# Reading a minibinder interface, substitution by substitution

The target is a Streptomyces killer toxin-like beta/gamma crystallin domain-containing protein from Actinomycetes. All structures and binding effects here are model predictions, and experiments might show otherwise.

Target sequence: MAVLTALAGTLTTVLTASPAAAAGCYEGAVSFPTQNLTVGSIRYLPSASSYYTTSSRCSDIQIDLTNNGDVYWDVRLCWWGGTCKPYQLVRANAGYVILATQVLDGTKFTIQIYNSFDWDYPVGGKVAA

Starting design: MDLENISREALIEEFKEPEMQVAVSSFFGNQSELESFLKTLESKEELIKFYKDMKEYLEMYKEQQA

Folding the sequences together gives this model.
């Protein structure tokens, strides 16, 4: 291990302790892009045909909404069989909001965001689970 | 249990069983929240779907305890 190999070894040590591997709940959160959501429509997270899976990094399922204004979105957690909790109001730009607590690791779920406004509006954010 | 023949009311009572309470505790903070949610499931078909989801979740819990 030459000097560059030692630096690579040092960098490998840093790389093996990568943010993802050492990350806490929020450092490993999954982003969803800011996209316009049409009036009366539902955005399906992560998509219409996929799901999130809870990890050992988080005990809870949480969502942090990012928006160009301080608005409340209708958000609900949905189980793998298709049943969903009632919508709850989630304030954008206010940090993470809990959707479920002490959820078993490896649990599949989706999130729905409903535009109940009178106009199209963008929404994005992060899911920590 | 015979989900085809169970009444809606009897199926709602199944959620009060201790093991079902373990399953739902991840998603509802108290009995009142659970009861309010069960009322939103207007059809027996919807209620059965939720019951099956919670039974599957409970099986995951049991596997993790092994």
């Amino acid at each position: 291990m030459a000097v560059l190999t030692a630096l690579a070894g040092t960098l490998t040590t840093v790389l093996t302790a990568s943010p993802a591997a050492a990350a806490g709940c929020y450092e490993g959160a999954v982003s969803f892009p800011t996209q316009n959501l049409t009036v009366g429509s539902i955005r399906y997270l992560p998509s219409a045909s996929s799901y999130y899976t809870t990890s050992s990094r988080c005990s809870d399922i949480q969502i942090d909404l990012t928006n160009n204004g301080d608005v409340y979105w209708d958000v609900r957690l949905c189980w793998w069989g298709g049943t969903c909790k009632p919508y709850q109001l989630v304030r954008a730009n206010a940090g993470y909001v809990i959707l479920a607590t002490q959820v078993l690791d490896g649990t599949k779920f989706t999130i729905q965001i409903y535009n109940s406004f009178d106009w199209d509006y963008p929404v994005g954010g992060k899911v920590a689970a | 249990m015979d989900l085809e023949n169970i009444s809606r009311e009897a199926l709602i009572e199944e959620f009060k069983e201790p093991e079902m309470q373990v399953a739902v505790s991840s998603f509802f903070g108290n009995q009142s929240e659970l009861e309010s949610f069960l009322k939103t499931l207007e059809s027996k078909e919807e209620l059965i779907k939720f019951y099956k989801d919670m039974k599957e979740y409970l099986e995951m819990y049991k596997e993790q305890q092994a």

The binder has 66 residues, so any residue numbered higher belongs to the target. Its helices lie against two target stretches made mostly of loop, L77 to P86 and A100 to T107. Binder F27, F28, F37, F50 and M54 gather around target W79, while Y57, M60, Y61 and Q64 line up against L104. Binder S26, F27, D53, E56, Y57 and Q64 supply hydrogen bonds.

## 1. E56N

When it comes to E56N, predicted binding gets worse. In helix 4, E56 hydrogen-bonds to target W80. Asparagine is shorter and may not reach, though the variant has no reliable pose to confirm this. The starting design remains the running best.

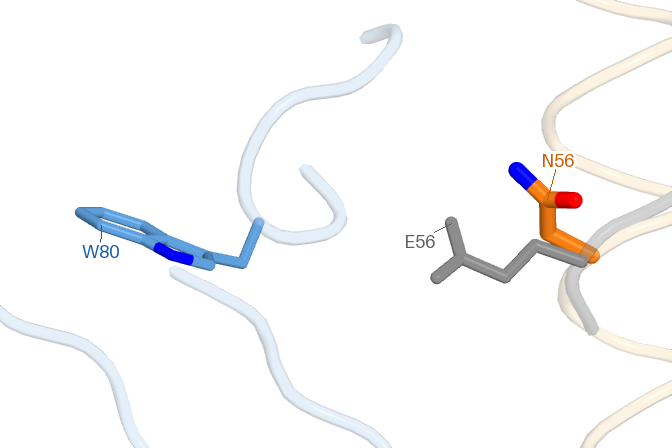
E56N beside target W80, with the old side chain gray, the new one orange and the target blue. These views use one predicted model apiece and draw its polar contacts as dashes; some don't hold up in repeat predictions, and the text doesn't count them.

## 2. E46Q, D53N, Y57L

Predicted affinity for E46Q, D53N and Y57L together is badly compromised, and they are dropped. E46 only grazes target T83, but D53 and Y57 hydrogen-bond to the backbone of G81 and L104, respectively. Losing the charge at 53 or the ring at 57 could matter; no trustworthy pose emerges.

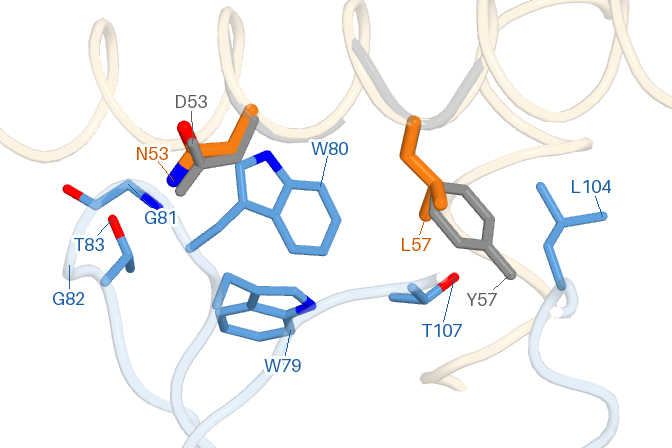
Y57L and D53N overlaid on the earlier pose, near target W79, W80 and L104.

## 3. L41F

Variant L41F is predicted to enhance affinity and becomes the running best. This loop position only brushes target T83, before and after, while binder K49 gains contact with T83. The larger ring may act indirectly, by shifting its neighbours.

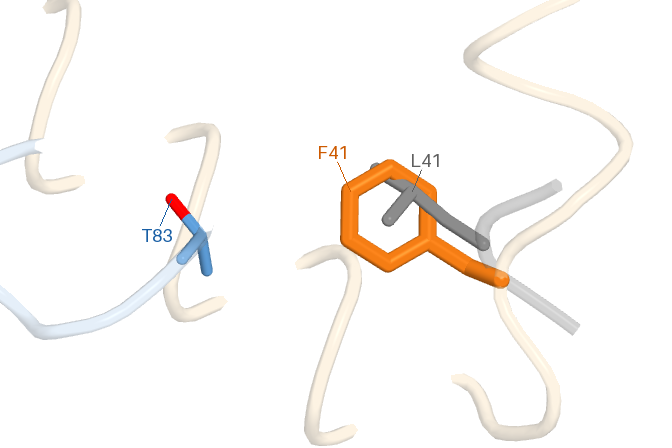
L41F beside target T83.

## 4. F28L, E56W, Q64L

Following F28L, E56W and Q64L, the modelled complex is much less stable, so L41F stays the running best. F28 rests on target W79, E56 now just skims W80, and Q64 hydrogen-bonds to the D105 backbone, which leucine's side chain cannot do. The resulting pose is uncertain, as is each substitution's share.

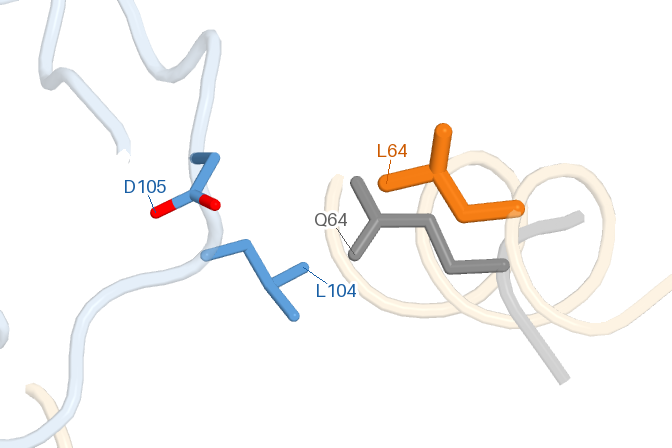
Q64L overlaid on the earlier pose, near target L104 and D105.

## 5. Y57L

For Y57L, predicted binding is far lower, and tyrosine stays. Its ring lies against target V103, L104 and T107, and it hydrogen-bonds to the L104 backbone. Leucine has neither ring nor hydroxyl and yields no dependable pose. This substitution alone could account for variant 2.

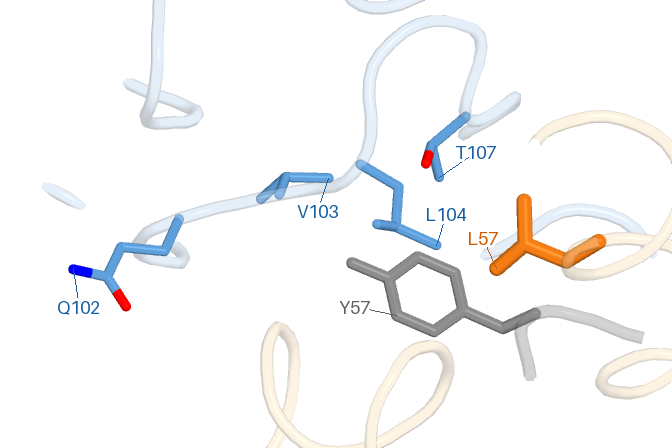
Y57L near target V103, L104 and T107.

## 6. F50W, D53Q, M54R

The predicted effect of F50W, D53Q and M54R is strongly negative, and none is kept. All three original residues touch target W79. Extra bulk at 50, a longer side chain at 53 or positive charge at 54 might disturb that snug site, but the model cannot place the variant reliably.

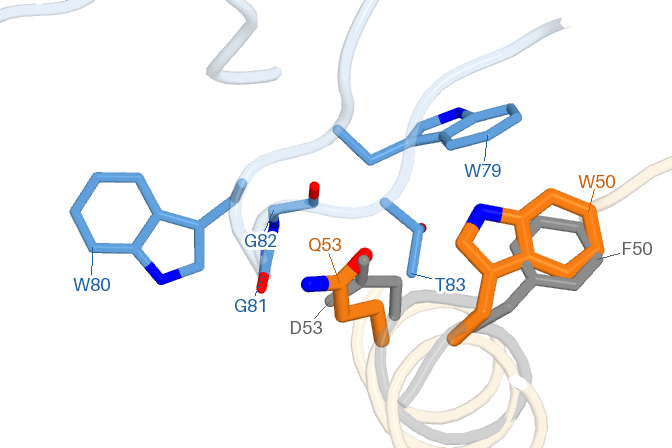
D53Q and F50W overlaid on the earlier pose, near target W79, G81 and T83.

## 7. L11I, I48Y, L58K

With L11I, I48Y and L58K, predicted binding gets better, making this the running best. None of these positions, in helices 1 and 4, steadily touches the target before or after. Elsewhere, binder F41 settles onto T83 as K49 leaves it, and Q64 gains packing against L104. A subtle rearrangement of the helices is plausible, but no single substitution can be credited.

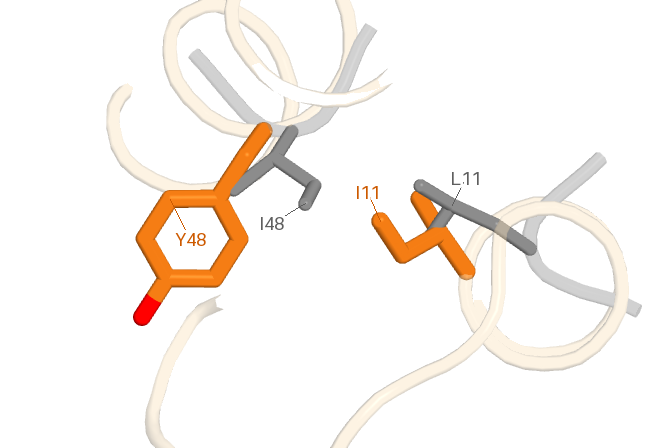
L11I and I48Y, with no target residue close enough to draw.

## 8. F27V, F41H, D53Q

Predicted affinity for F27V, F41H and D53Q is severely compromised; variant 7 remains the running best. F27 in helix 2 nestles among target L77, W79, A100 and V103, a hydrophobic space valine probably underfills. However, F41's contact with T83 and D53's hydrogen bonds are also at stake, and the pose is unresolved.

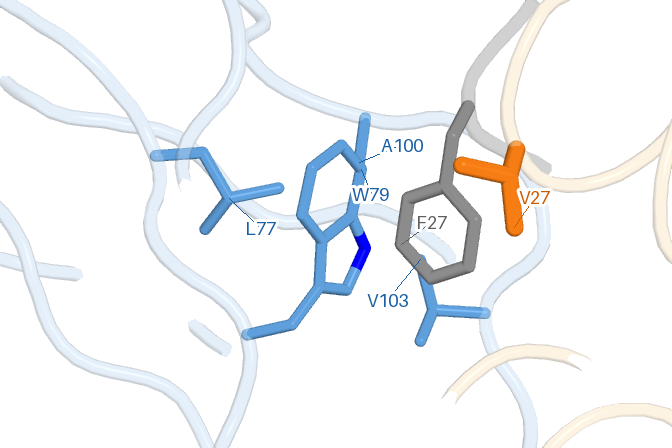
F27V overlaid on the earlier pose, among target L77, W79, A100 and V103.

## 9. S25T, S26A, Y61H

The S25T, S26A and Y61H variant is predicted to lower affinity sharply and is set aside. S25 hardly meets target T101, whereas S26 hydrogen-bonds to the T101 and Q102 backbone, and Y61 leans on L104. Alanine lacks serine's hydroxyl, and histidine offers less hydrophobic surface. No convincing pose separates these possibilities.

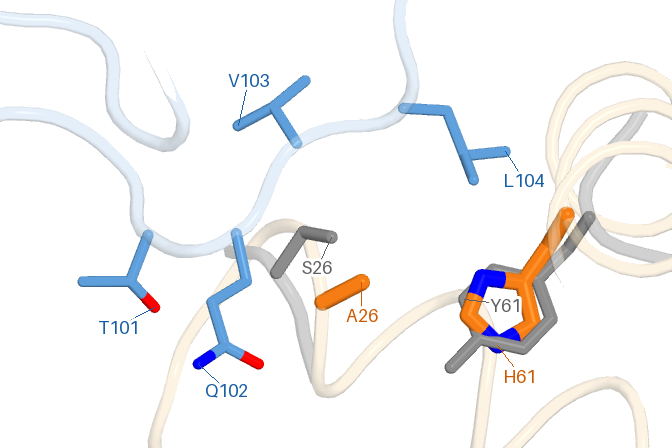
S26A and Y61H overlaid on the earlier pose, near target T101, Q102 and L104.

## 10. F27Y, F50N, Y57F

Following F27Y, F50N and Y57F, the modelled complex is far less stable, so all are discarded. The substitutions add a hydroxyl among F27's hydrophobic partners, replace a ring against target W79 with an amide, and remove the hydroxyl available to bond with L104. Any might be costly; the pose is too uncertain to tell.

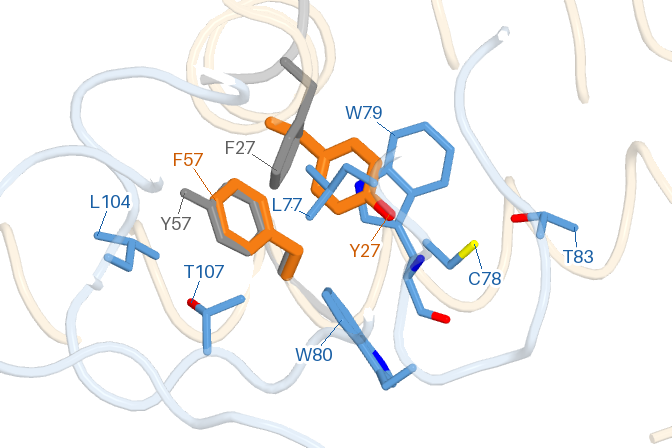
F27Y and Y57F overlaid on the earlier pose, near target L77, W79 and L104.

## 11. F50L, D53V, M60T

For F50L, D53V and M60T, predicted binding is much lower, and the running best stands. F50 covers target W79 and T83, D53 bonds to W80 and G81, and M60 touches L104. Valine and threonine are short, beta-branched and less suited to helices, so helix 4 itself may suffer. No reliable pose results.

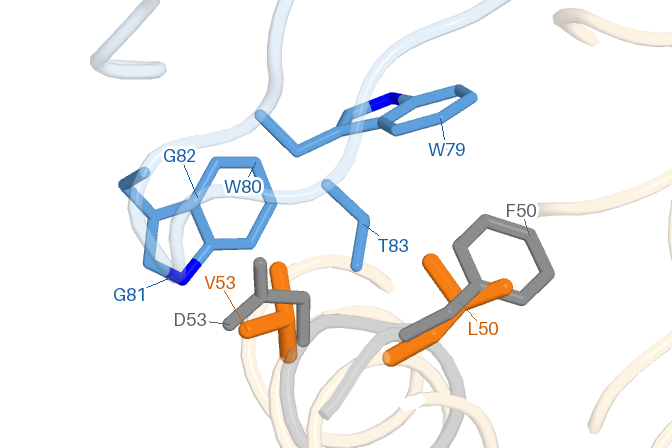
D53V and F50L overlaid on the earlier pose, near target W79, W80 and T83.

## 12. S26G, F37W, M54L

The predicted effect of S26G, F37W and M54L is heavily negative, and they are not retained. In helix 3, W37 keeps phenylalanine's contacts and adds target T83. But G26 loses serine's hydrogen bonds, and L54 no longer holds W79. Binder F27 also loses A100, and D53 its bond to G81. The added contact apparently cannot offset this wider loosening.

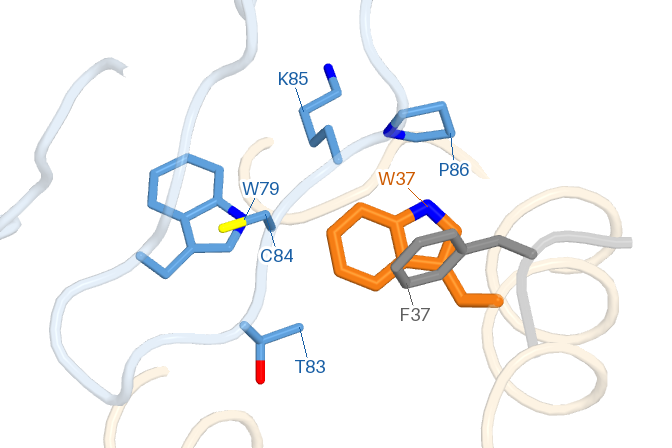
F37W against target W79 and T83 through P86.

## 13. K49Q, M54I, M60H

When it comes to K49Q, M54I and M60H, predicted binding gets far worse, and all are dropped. K49 is only marginally near target G81 and T83, but M54 presses on W79 and M60 on L104. Flexible methionine may fit where stiffer side chains cannot, though no secure pose supports this inference.

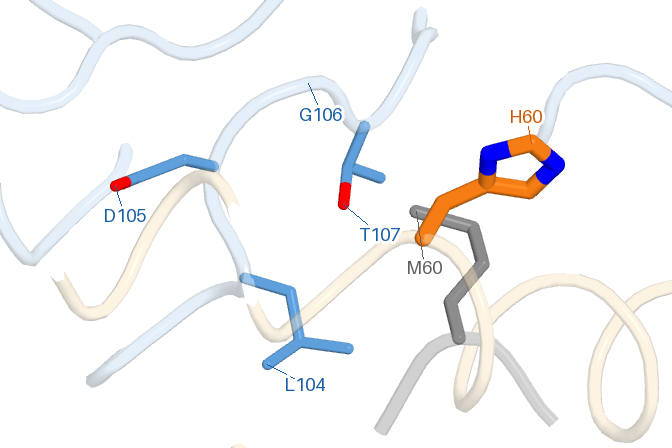
M60H overlaid on the earlier pose, near target L104 and T107.

## 14. D53W, E56L, M60L

Predicted affinity for D53W, E56L and M60L is greatly compromised, leaving the running best unchanged. D53 and E56 both hydrogen-bond to target W80, and M60 rests on L104. Tryptophan at 53 may crowd the target loop, but the variant cannot be placed with confidence, and the leucines cannot be judged separately.

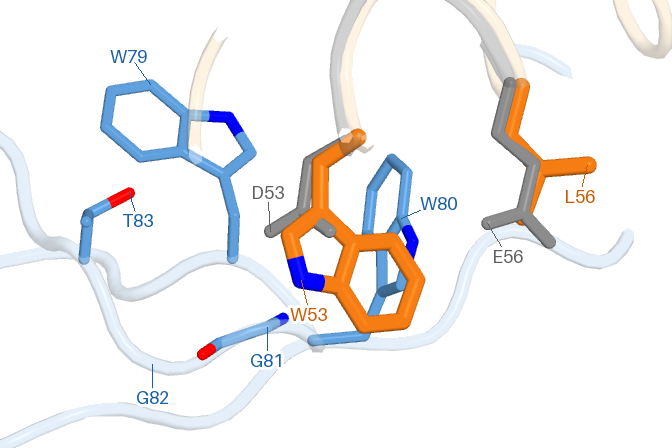
D53W and E56L overlaid on the earlier pose, near target W79, W80 and G81.

## 15. E17N

Variant E17N is predicted to roughly preserve affinity and is not carried forward. Neither side chain at this loop position steadily touches the target, which probably explains why the charge matters little.

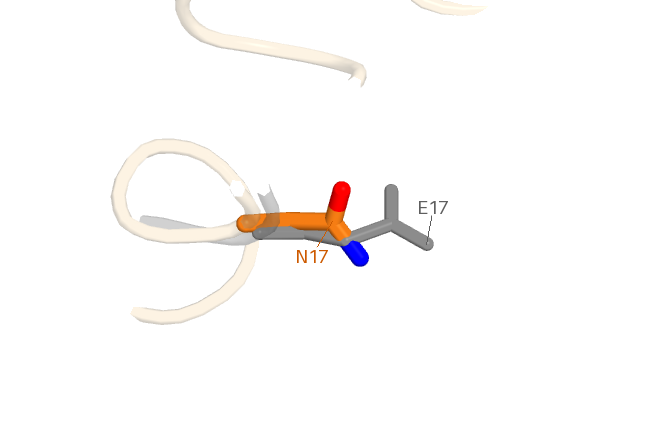
E17N, with no target residue close enough to draw.

## 16. F37A, F50A, Q65E

Following F37A, F50A and Q65E, the modelled complex is much less stable, and the variant is discarded. Q65 has no lasting target contact, but F37 spans W79 and C84 to P86, and F50 covers W79 and T83. Alanines probably leave cavities around W79, although no dependable pose shows them.

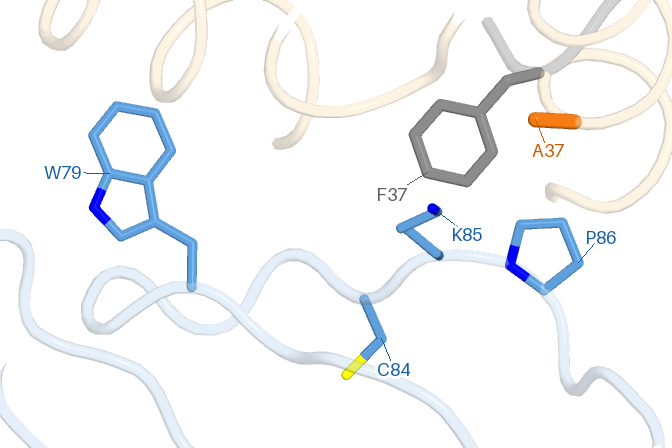
F37A near target W79, C84, K85 and P86.

## 17. D53Y, Y57W, M60H

For D53Y, Y57W and M60H, predicted binding is far lower; variant 7 is still the running best. The original residues run along helix 4, facing target W79, W80 and L104. Bulkier rings could crowd this surface and disrupt the bonds to G81 and L104, but the pose is undetermined.

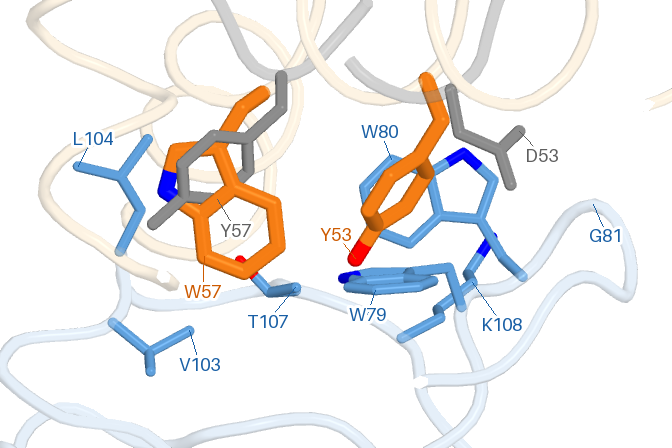
D53Y and Y57W overlaid on the earlier pose, near target W79, W80 and L104.

## 18. M20Y, F41S, E56I

The predicted effect of M20Y, F41S and E56I is positive, giving a new running best. I56 trades a hydrogen bond for packing against target W80, whose broad ring suits a hydrophobic partner. Position 20 stays off the interface. S41 leaves T83, while binder K49 returns to it and D53 gains a hydrogen bond to it, plus packing on G81. Binder S26 loses V103, and F37 loses C84 and K85. The gain cannot be assigned to one substitution.

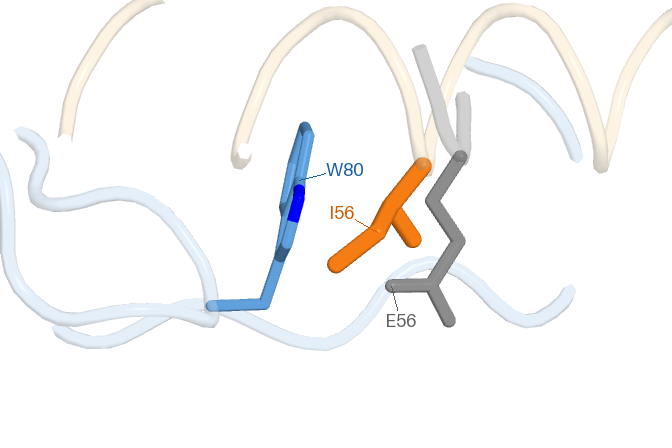
E56I beside target W80.

## 19. D53L

With D53L, predicted binding gets far worse, so aspartate stays. D53 hydrogen-bonds to target W80, G81 and T83. Leucine is similarly shaped, but its side chain cannot hydrogen-bond, and no reliable pose remains. The compact carboxylate seems important, consistent with every other replacement tried here.

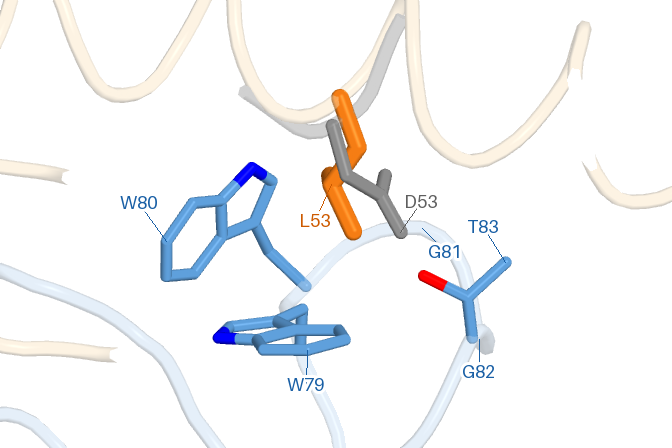
D53L overlaid on the earlier pose, near target W80, G81 and T83.

## What this target wants

The best design is variant 18, carrying L11I, M20Y, L41S, I48Y, E56I and L58K. Its modelled interface is confident, and it is predicted to bind far better than the start.

Final design: MDLENISREAIIEEFKEPEYQVAVSSFFGNQSELESFLKTSESKEELYKFYKDMKIYKEMYKEQQA

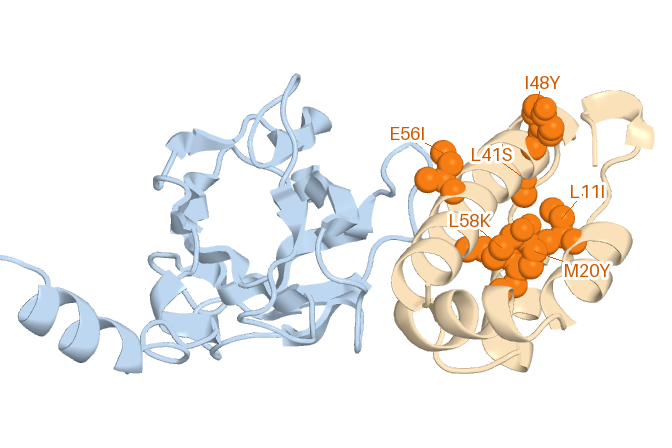
The final complex, with the target pale blue, the binder pale orange and side chains changed from the start as orange spheres.

The predictions favor hydrophobic cover for target W79, from binder F27, F28, F37, F50 and M54, and for L104, from Y57, M60, Y61 and Q64. They also favor hydrogen bonds to exposed loop backbone: S26 to T101 and Q102, D53 to G81 and T83, Y57 to L104, and Q64 to D105.

Single substitutions make the clearest case for aspartate at 53 and tyrosine at 57; the other core preferences rest on contacts and combined changes. Position 56 accommodates glutamate or isoleucine against target W80, while asparagine fares worse. The predictions argue against shrinking the aromatics around W79, crowding position 53 or removing the hydrogen-bonding groups at 53 and 57. Every predicted gain leaves the core residues in place and changes the rim or positions away from the target.